The target is a small bacterial protein annotated as a putative signal transducing protein, and the sequence used here may represent just one of its domains. The binder is a helical miniprotein of 83 residues.

Target sequence: MEKNWIKIFETGDFFRAEMIRQALAEHEIDAVIINKQDSIVHMGPVELFTHENEAAAAQQVIEEMTEEI

Starting binder: MSKEKRRLWEKLGKRNGEMLIEISERADRGEKEEAEEEVKQLFRLVKELPHLKRNFIKYVRKNPKKIGKELKKEIKEELKILA

Predicted structure:
């Protein structure tokens, strides 16, 4: 079984990416963080990936979380 | 807000509270400067999200004995400001 992982979210804030990954996990959506930030100056992207089949559902979860602000 | 969304925010609040505690423990193990910066970043995120904030504060206040010694005063002060 092959899975294609696509980037669905990008942020400069690791904790925001981790919170979103946790929210996706609660919706049973697997997500992977690739942290490309420099460890000393905390600059650079933190990227979140899901399987392409789950990307639309993941996008909906992210949108609902931002609408609660 | 639906019951499912309410439970999600409760779980996220708990998880972020647990992360705060883990960060505070790293300060006690010699990583104080890095841990302080992470505390600031986490509080910045929590401040932006009202439902996360409420549940985060609830969790951390229920578990004061778990907070590491090095950052306990700073964390208590940040909680007062956040609340």

The site lies mainly along one target helix, from Phe14 to His27, and takes in nearby loops and the end of the chain around Met65, Glu68 and Ile69. Greasy side chains such as Phe15 and Met19 sit among charged ones, including Arg16, Glu18 and Glu26. Nothing here is measured: the structures are predictions, and every effect on binding is a computed judgement of the modelled interface.

Each trial alters the best design so far, called the parent. Replacements are always made in the binder.

## Trial 1: positions 12, 45 and 50

The binder receives valine in place of Leu12, isoleucine in place of Leu45 and tyrosine in place of Pro50. In the parent, Leu12 rests against the target's Gln22 and Ala23, Leu45 covers its Phe15, Arg16 and Met19, and Pro50 only grazes its Ile69.

The variant scores far below the parent and is dropped. No reliable bound arrangement emerges, so there are no new contacts to read. Valine and isoleucine branch close to the backbone and suit helices less well than leucine, which may disturb the packing, but the tyrosine could also be responsible.

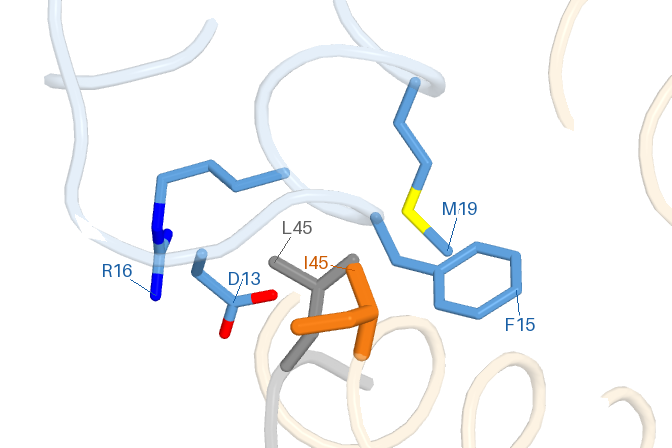
Isoleucine in place of Leu45 beside target Asp13, Phe15, Arg16 and Met19, with the old side chain gray, the new one orange and target residues blue. Dashes in these pictures mark polar contacts in a single prediction; the text goes by what most predictions agree on, which may be fewer bonds.

## Trial 2: positions 9, 38 and 42

This trial puts tyrosine in place of Trp9, serine in place of Glu38 and phenylalanine in place of Leu42. The tryptophan lies against the target's Met65 and Glu68, while the other two both touch its Phe15.

Computed binding goes down sharply, and the parent stays. The binder's placement becomes uncertain. A smaller ring at position 9 may cover too little surface, or a rigid ring at 42 may crowd the target's Phe15; the trial cannot separate these possibilities.

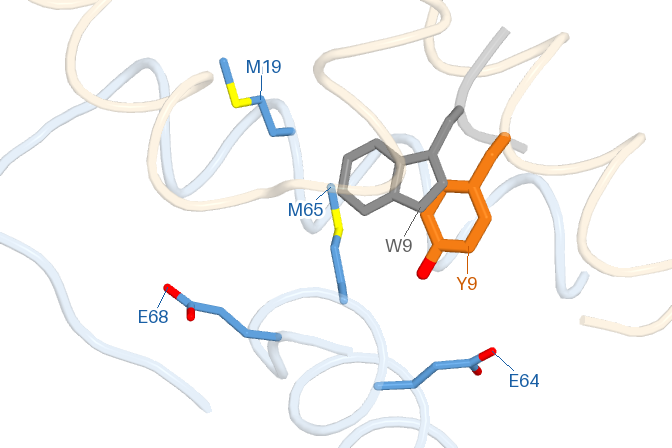
Tyrosine in place of Trp9, with target Met19, Glu64, Met65 and Glu68.

## Trial 3: position 51

The single change is asparagine in place of His51, a residue at the start of the binder's third helix that leans on the target's Glu68 and hydrogen bonds to it.

Predicted binding is essentially unchanged, and the histidine is retained. Asn51 makes only a glancing contact with that glutamate. The lost hydrogen bond apparently contributes little, as is common where water can satisfy both partners.

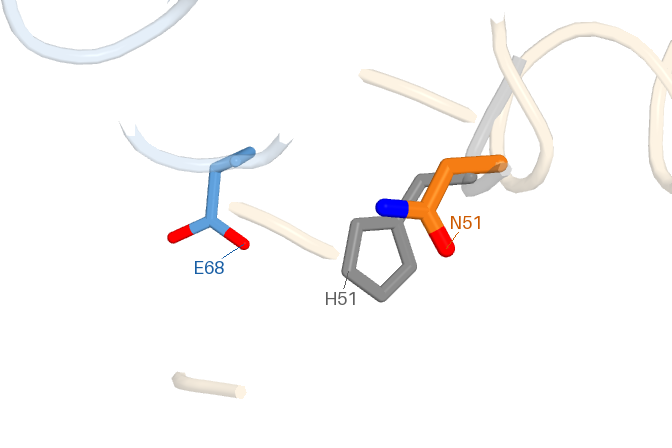
Asparagine in place of His51, with target Glu68.

## Trial 4: position 49

In the loop after its second helix, the binder takes phenylalanine in place of Leu49. The leucine contacts the target's Met19 and Ile69.

The replacement is predicted to improve binding, and this variant becomes the parent. Phe49 settles against the target's Met19 but leaves its Ile69, while binder Trp9 and His51 stop packing against target Glu68. An aromatic face is a good partner for methionine and may fill this space better, although the contacts alone do not account for the gain.

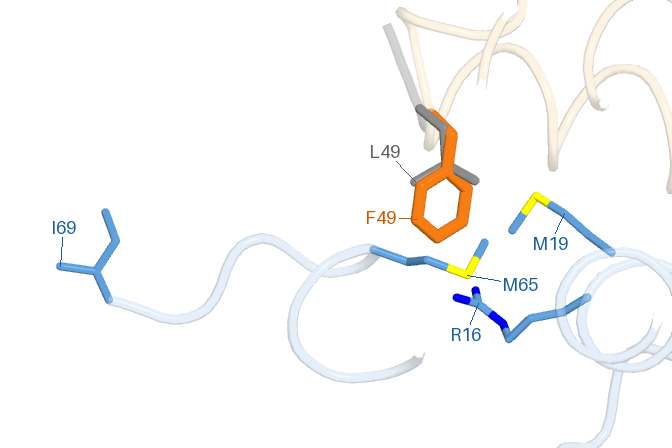
Phenylalanine in place of Leu49, with target Arg16, Met19, Met65 and Ile69.

## Trial 5: position 41

The second helix receives histidine in place of Gln41, which lies against the target's Phe15.

The modelled interaction gets weaker, so the glutamine stays. His41 touches the same phenylalanine and finds no additional partner. In these surroundings a stiff ring may fit less comfortably than a flexible amide, but the contacts offer no clear explanation.

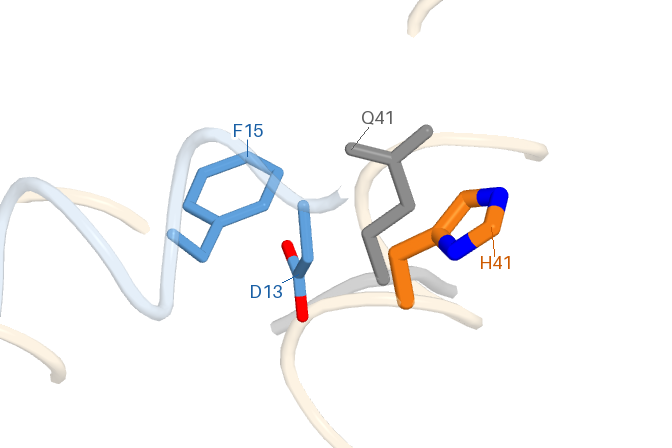
Histidine in place of Gln41, with target Asp13 and Phe15.

## Trial 6: position 37

Here there is alanine in place of Glu37, a residue of the second helix that just brushes the target's His42.

The variant scores level with the parent and is not adopted. Ala37 has no consistent contact with the target, which suggests that the glutamate's marginal touch is dispensable.

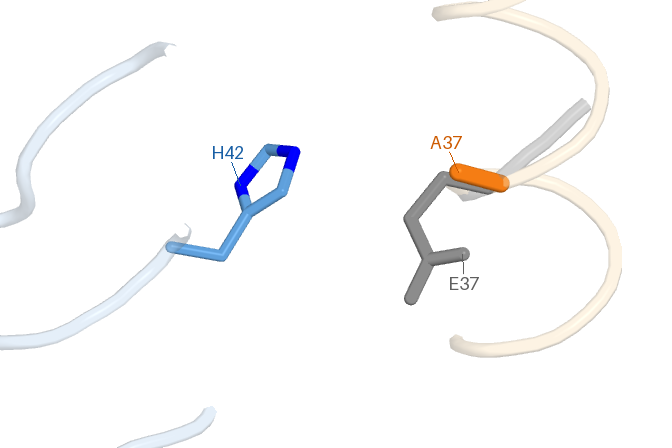
Alanine in place of Glu37, with target His42.

## Trial 7: positions 5, 15 and 19

The first helix takes arginine in place of Lys5, glutamine in place of Arg15 and leucine in place of Met19. In the parent, Lys5 skims the target's Glu64, Arg15 lies along its Gln22, and the binder's Met19 meets target Phe15 and Glu18.

The result is a large predicted loss, and none of the changes is kept. The complex cannot be modelled with confidence. Branched leucine may be unable to follow methionine's path beside the target ring, though the other replacements remain possible causes.

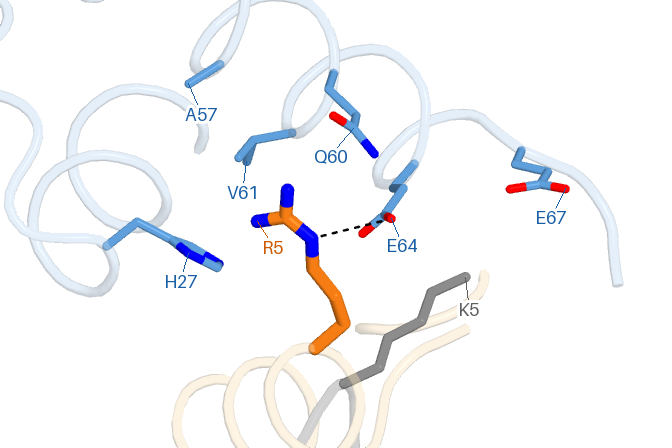
Arginine in place of Lys5, with target His27, Ala57, Gln60, Val61, Glu64 and Glu67.

## Trial 8: positions 2, 45 and 48

This variant has lysine in place of Ser2, phenylalanine in place of Leu45 and lysine in place of Glu48. Ser2 has no regular partner on the target, Leu45 sits over target Phe15, Arg16 and Met19, and Glu48 forms a salt bridge with that same arginine.

Together the replacements are predicted to impair binding severely, and the parent stands. No dependable pose is found. Charge reversal is a plausible cause, since Lys48 would present a positive group to the target's Arg16, but no replacement is tested alone.

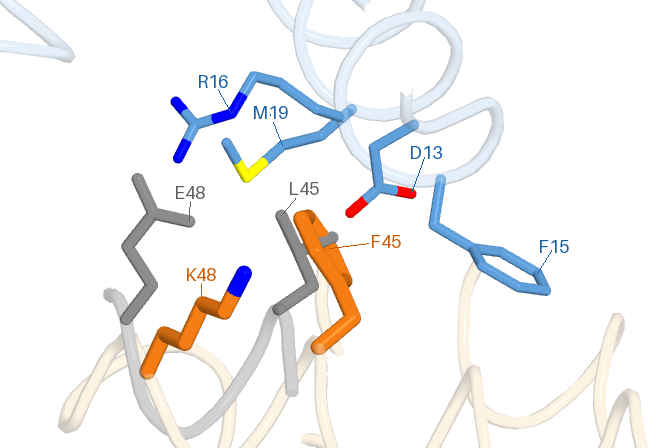
Phenylalanine in place of Leu45 and lysine in place of Glu48, with target Asp13, Phe15, Arg16 and Met19.

## Trial 9: position 23

The first helix receives proline in place of Ile23, one of the side chains surrounding the target's Phe15.

Computed binding falls steeply, and the isoleucine remains. The variant has no trustworthy position on the target. Proline lacks the backbone hydrogen that a helix needs for its internal bonding, so it probably distorts the helix as well as removing a hydrophobic contact.

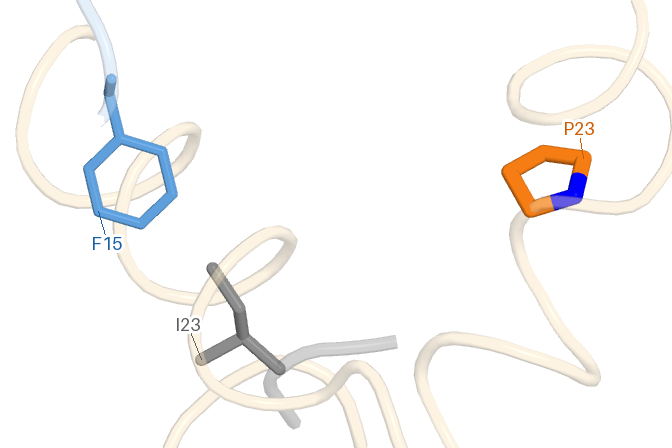
Proline in place of Ile23, overlaid on the parent's pose, with target Phe15.

## Trial 10: positions 16, 42 and 45

The replacements are leucine in place of Asn16, methionine in place of Leu42 and phenylalanine in place of Leu45. Asn16 makes no lasting target contact, Leu42 touches the target's Phe15, and Leu45 spans its Phe15, Arg16 and Met19.

The modelled interaction gets stronger, and all three are carried forward. Leu16 now reaches target Phe15 and Met19, Met42 stays on that phenylalanine, and Phe45 extends the old leucine's coverage to target Asp13. Binder Arg15 moves from target Gln22 to Met19 and a salt bridge with Glu18. Binder Lys5 gains packing on target Glu68, while Trp9 loses target Met65 and Glu38 loses target Phe15.

Fuller burial of the target's greasy patch is the likely reason, though the credit belongs to the set. Phe45 is evidently acceptable in this company, so its presence alone is unlikely to explain trial 8.

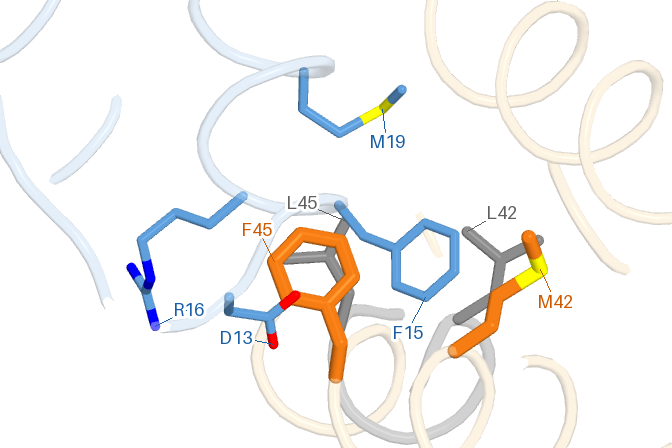
Phenylalanine in place of Leu45 and methionine in place of Leu42, with target Asp13, Phe15, Arg16 and Met19.

## Trial 11: position 37

The new parent is given alanine in place of Glu37, which still only grazes the target's His42.

There is no appreciable predicted gain or loss, and the glutamate is kept. Ala37 again lacks a steady partner. Elsewhere, binder Arg15 regains target Gln22, and the salt bridge from binder Glu48 to target Arg16 disappears, hinting that this ion pair is not essential.

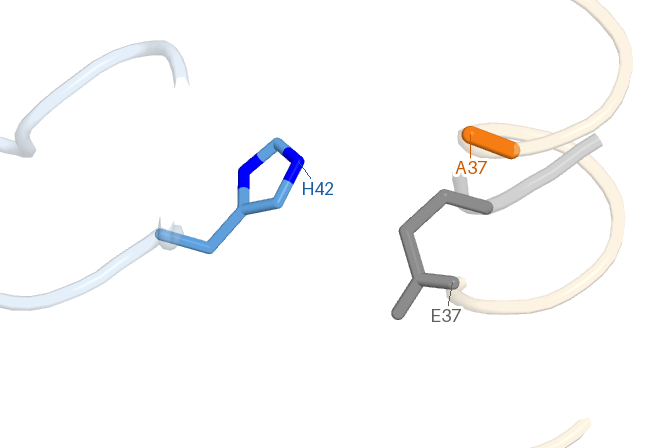
Alanine in place of Glu37 in the current parent, with target His42.

## Trial 12: positions 11, 15 and 16

This trial combines arginine in place of Lys11, glutamine in place of Arg15 and phenylalanine in place of Leu16. Lys11 forms a salt bridge with the target's Glu26. Arg15 pairs with target Glu18 and touches target Met19, but also lies near the like charge of target Arg21. Leu16 rests on target Phe15 and Met19.

The variant scores far below the parent and is set aside. Arg11 preserves the salt bridge, Gln15 shifts to target Gln22, and Phe16 keeps the leucine's partners. Around them, binder Ile23 loses target Phe15, Phe45 loses target Asp13, and Leu52 gives up target Met19 as Phe49 gains it. The bulkier Phe16 may be pushing its neighbours out of position, although the lost charge pair at 15 could also matter.

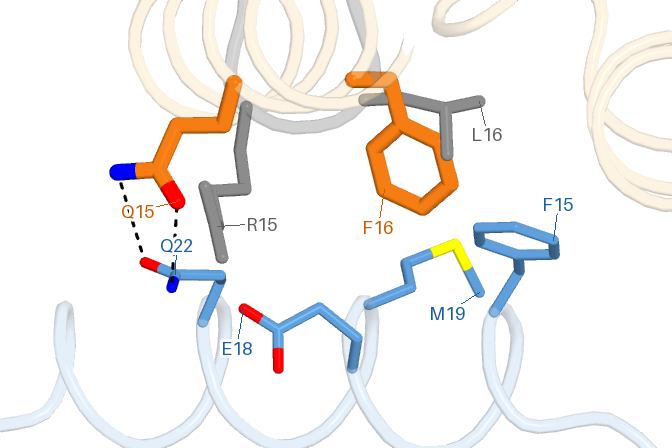
Glutamine in place of Arg15 and phenylalanine in place of Leu16, with target Phe15, Glu18, Met19 and Gln22.

## Trial 13: position 15

The only change is asparagine in place of Arg15, the residue that lies against the target's Met19 and bridges to its Glu18, close to its Arg21.

Computed binding holds steady, and the parent is unchanged. Asn15 hydrogen bonds to target Gln22. Binder Trp9 regains target Met65, while binder Leu16 and Met19 lose target Phe15 and Phe14, respectively. The new hydrogen bond and relief from charge repulsion may offset the missing salt bridge. Losing the arginine therefore seems insufficient to explain trials 7 and 12, though glutamine itself is never tested alone.

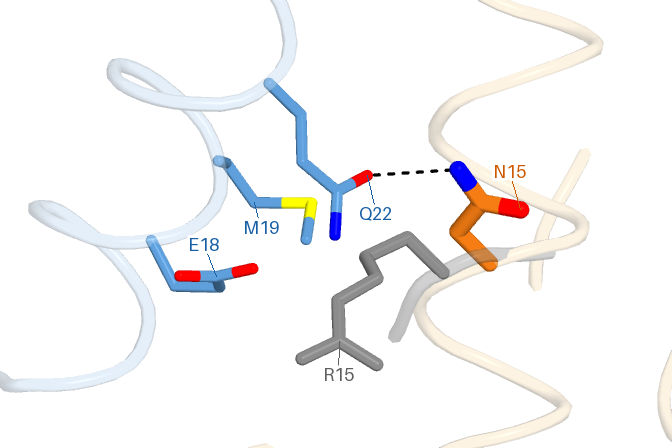
Asparagine in place of Arg15, with target Glu18, Met19 and Gln22.

## Trial 14: positions 9, 11 and 48

The binder takes arginine in place of Trp9, asparagine in place of Lys11 and glycine in place of Glu48. Trp9 leans on the target's Glu68, while Lys11 and Glu48 make salt bridges to its Glu26 and Arg16, respectively.

A large predicted loss follows, and the variant is discarded. No convincing complex is obtained. The changes remove a broad aromatic surface and the charges on both flanks, and glycine may loosen the end of the second helix; their separate costs are unknown.

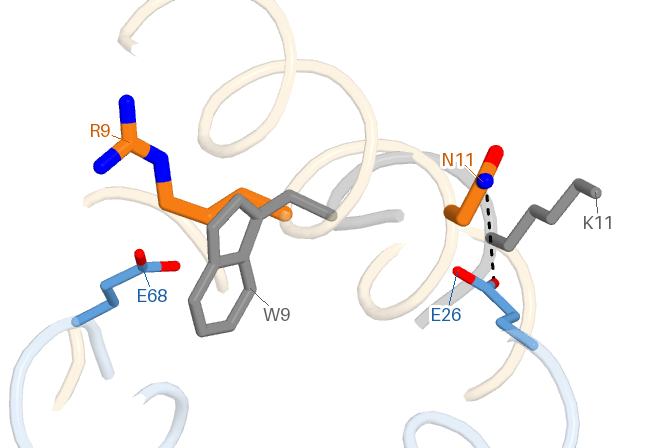
Asparagine in place of Lys11 and arginine in place of Trp9, with target Glu26 and Glu68.

## Trial 15: positions 8, 12 and 49

This variant carries asparagine in place of Leu8, valine in place of Leu12 and asparagine in place of Phe49. Leu8 contacts the target's Ala23 and Glu26, Leu12 its Met19, Gln22 and Ala23, and Phe49 now its Ile69.

The combination is predicted to impair binding greatly, so the parent is retained. How the binder would sit is unresolved. Shorter or more polar side chains probably leave the target's nonpolar surface poorly covered. Val12 also appears in trial 1, which makes it suspect without isolating its effect.

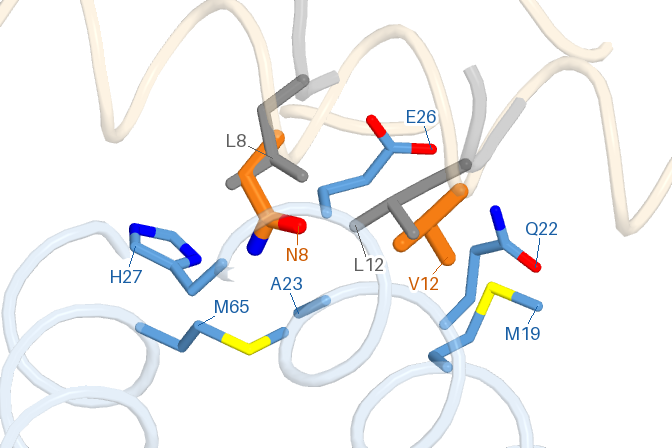
Asparagine in place of Leu8 and valine in place of Leu12, overlaid on the parent's pose, with target Met19, Gln22, Ala23, Glu26, His27 and Met65.

## Trial 16: position 41

The parent, which now carries Leu16, Met42 and Phe45, receives histidine in place of Gln41. The glutamine still rests against the target's Phe15.

The variant scores above the parent and succeeds it. His41 keeps that contact, hydrogen bonds to target Asp13 and reaches target Val41. Binder Trp9 and Arg15 recover target Met65 and Gln22, respectively, while Lys5 loses its packing on target Glu68. The same replacement gives a predicted loss in trial 5, so the repacking in trial 10 probably positions the ring to meet partners it otherwise misses.

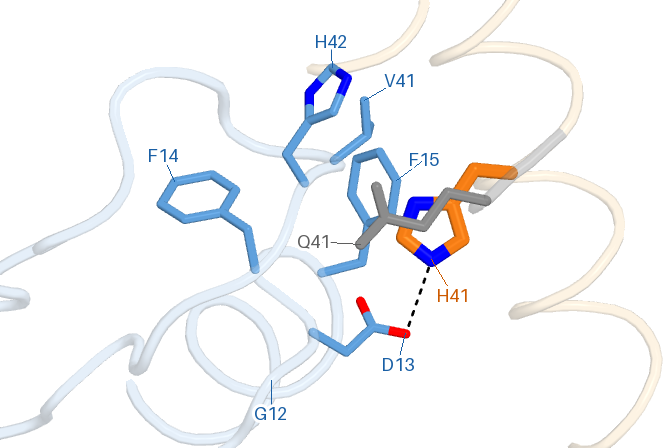
Histidine in place of Gln41, with target Gly12, Asp13, Phe14, Phe15, Val41 and His42.

## The resulting design

The best design overall is that of trial 16, which differs from the start by Leu16, His41, Met42, Phe45 and Phe49. Its interface is modelled with confidence, and its predicted binding is far stronger than the starting binder's.

Final binder: MSKEKRRLWEKLGKRLGEMLIEISERADRGEKEEAEEEVKHMFRFVKEFPHLKRNFIKYVRKNPKKIGKELKKEIKEELKILA

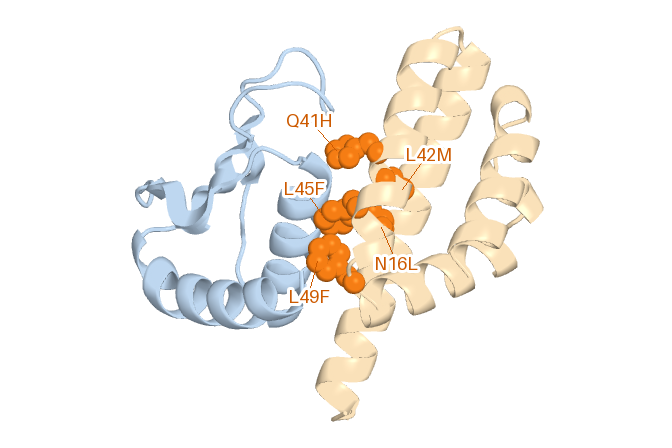
The whole final complex, with the target pale blue, the binder pale orange and the side chains that differ from the start shown as orange spheres.

## What the target asks of a binder

The predictions favor a close hydrophobic enclosure of the target's Phe15 and Met19. Binder Leu16 and Phe45 touch both, with binder Met19, Ile23 and Met42 around the phenylalanine and Leu12 and Leu52 on the methionine. Binder Leu8 and Trp9 extend the cover toward target Ala23 and Met65. An aromatic residue is favored at binder position 49, near the target's chain end. Histidine at 41 is favored only with the repacked neighbours, where it reaches target Asp13.

Polar contacts at the rim appear more negotiable: single replacements at binder positions 15, 37 and 51 leave computed binding about the same. The predictions argue against proline at 23 and, less certainly because the changes come in groups, against shrinking Leu8, Trp9 or Leu12, placing a bulky ring at 16 or 42, or facing the target's Arg16 with a positive charge.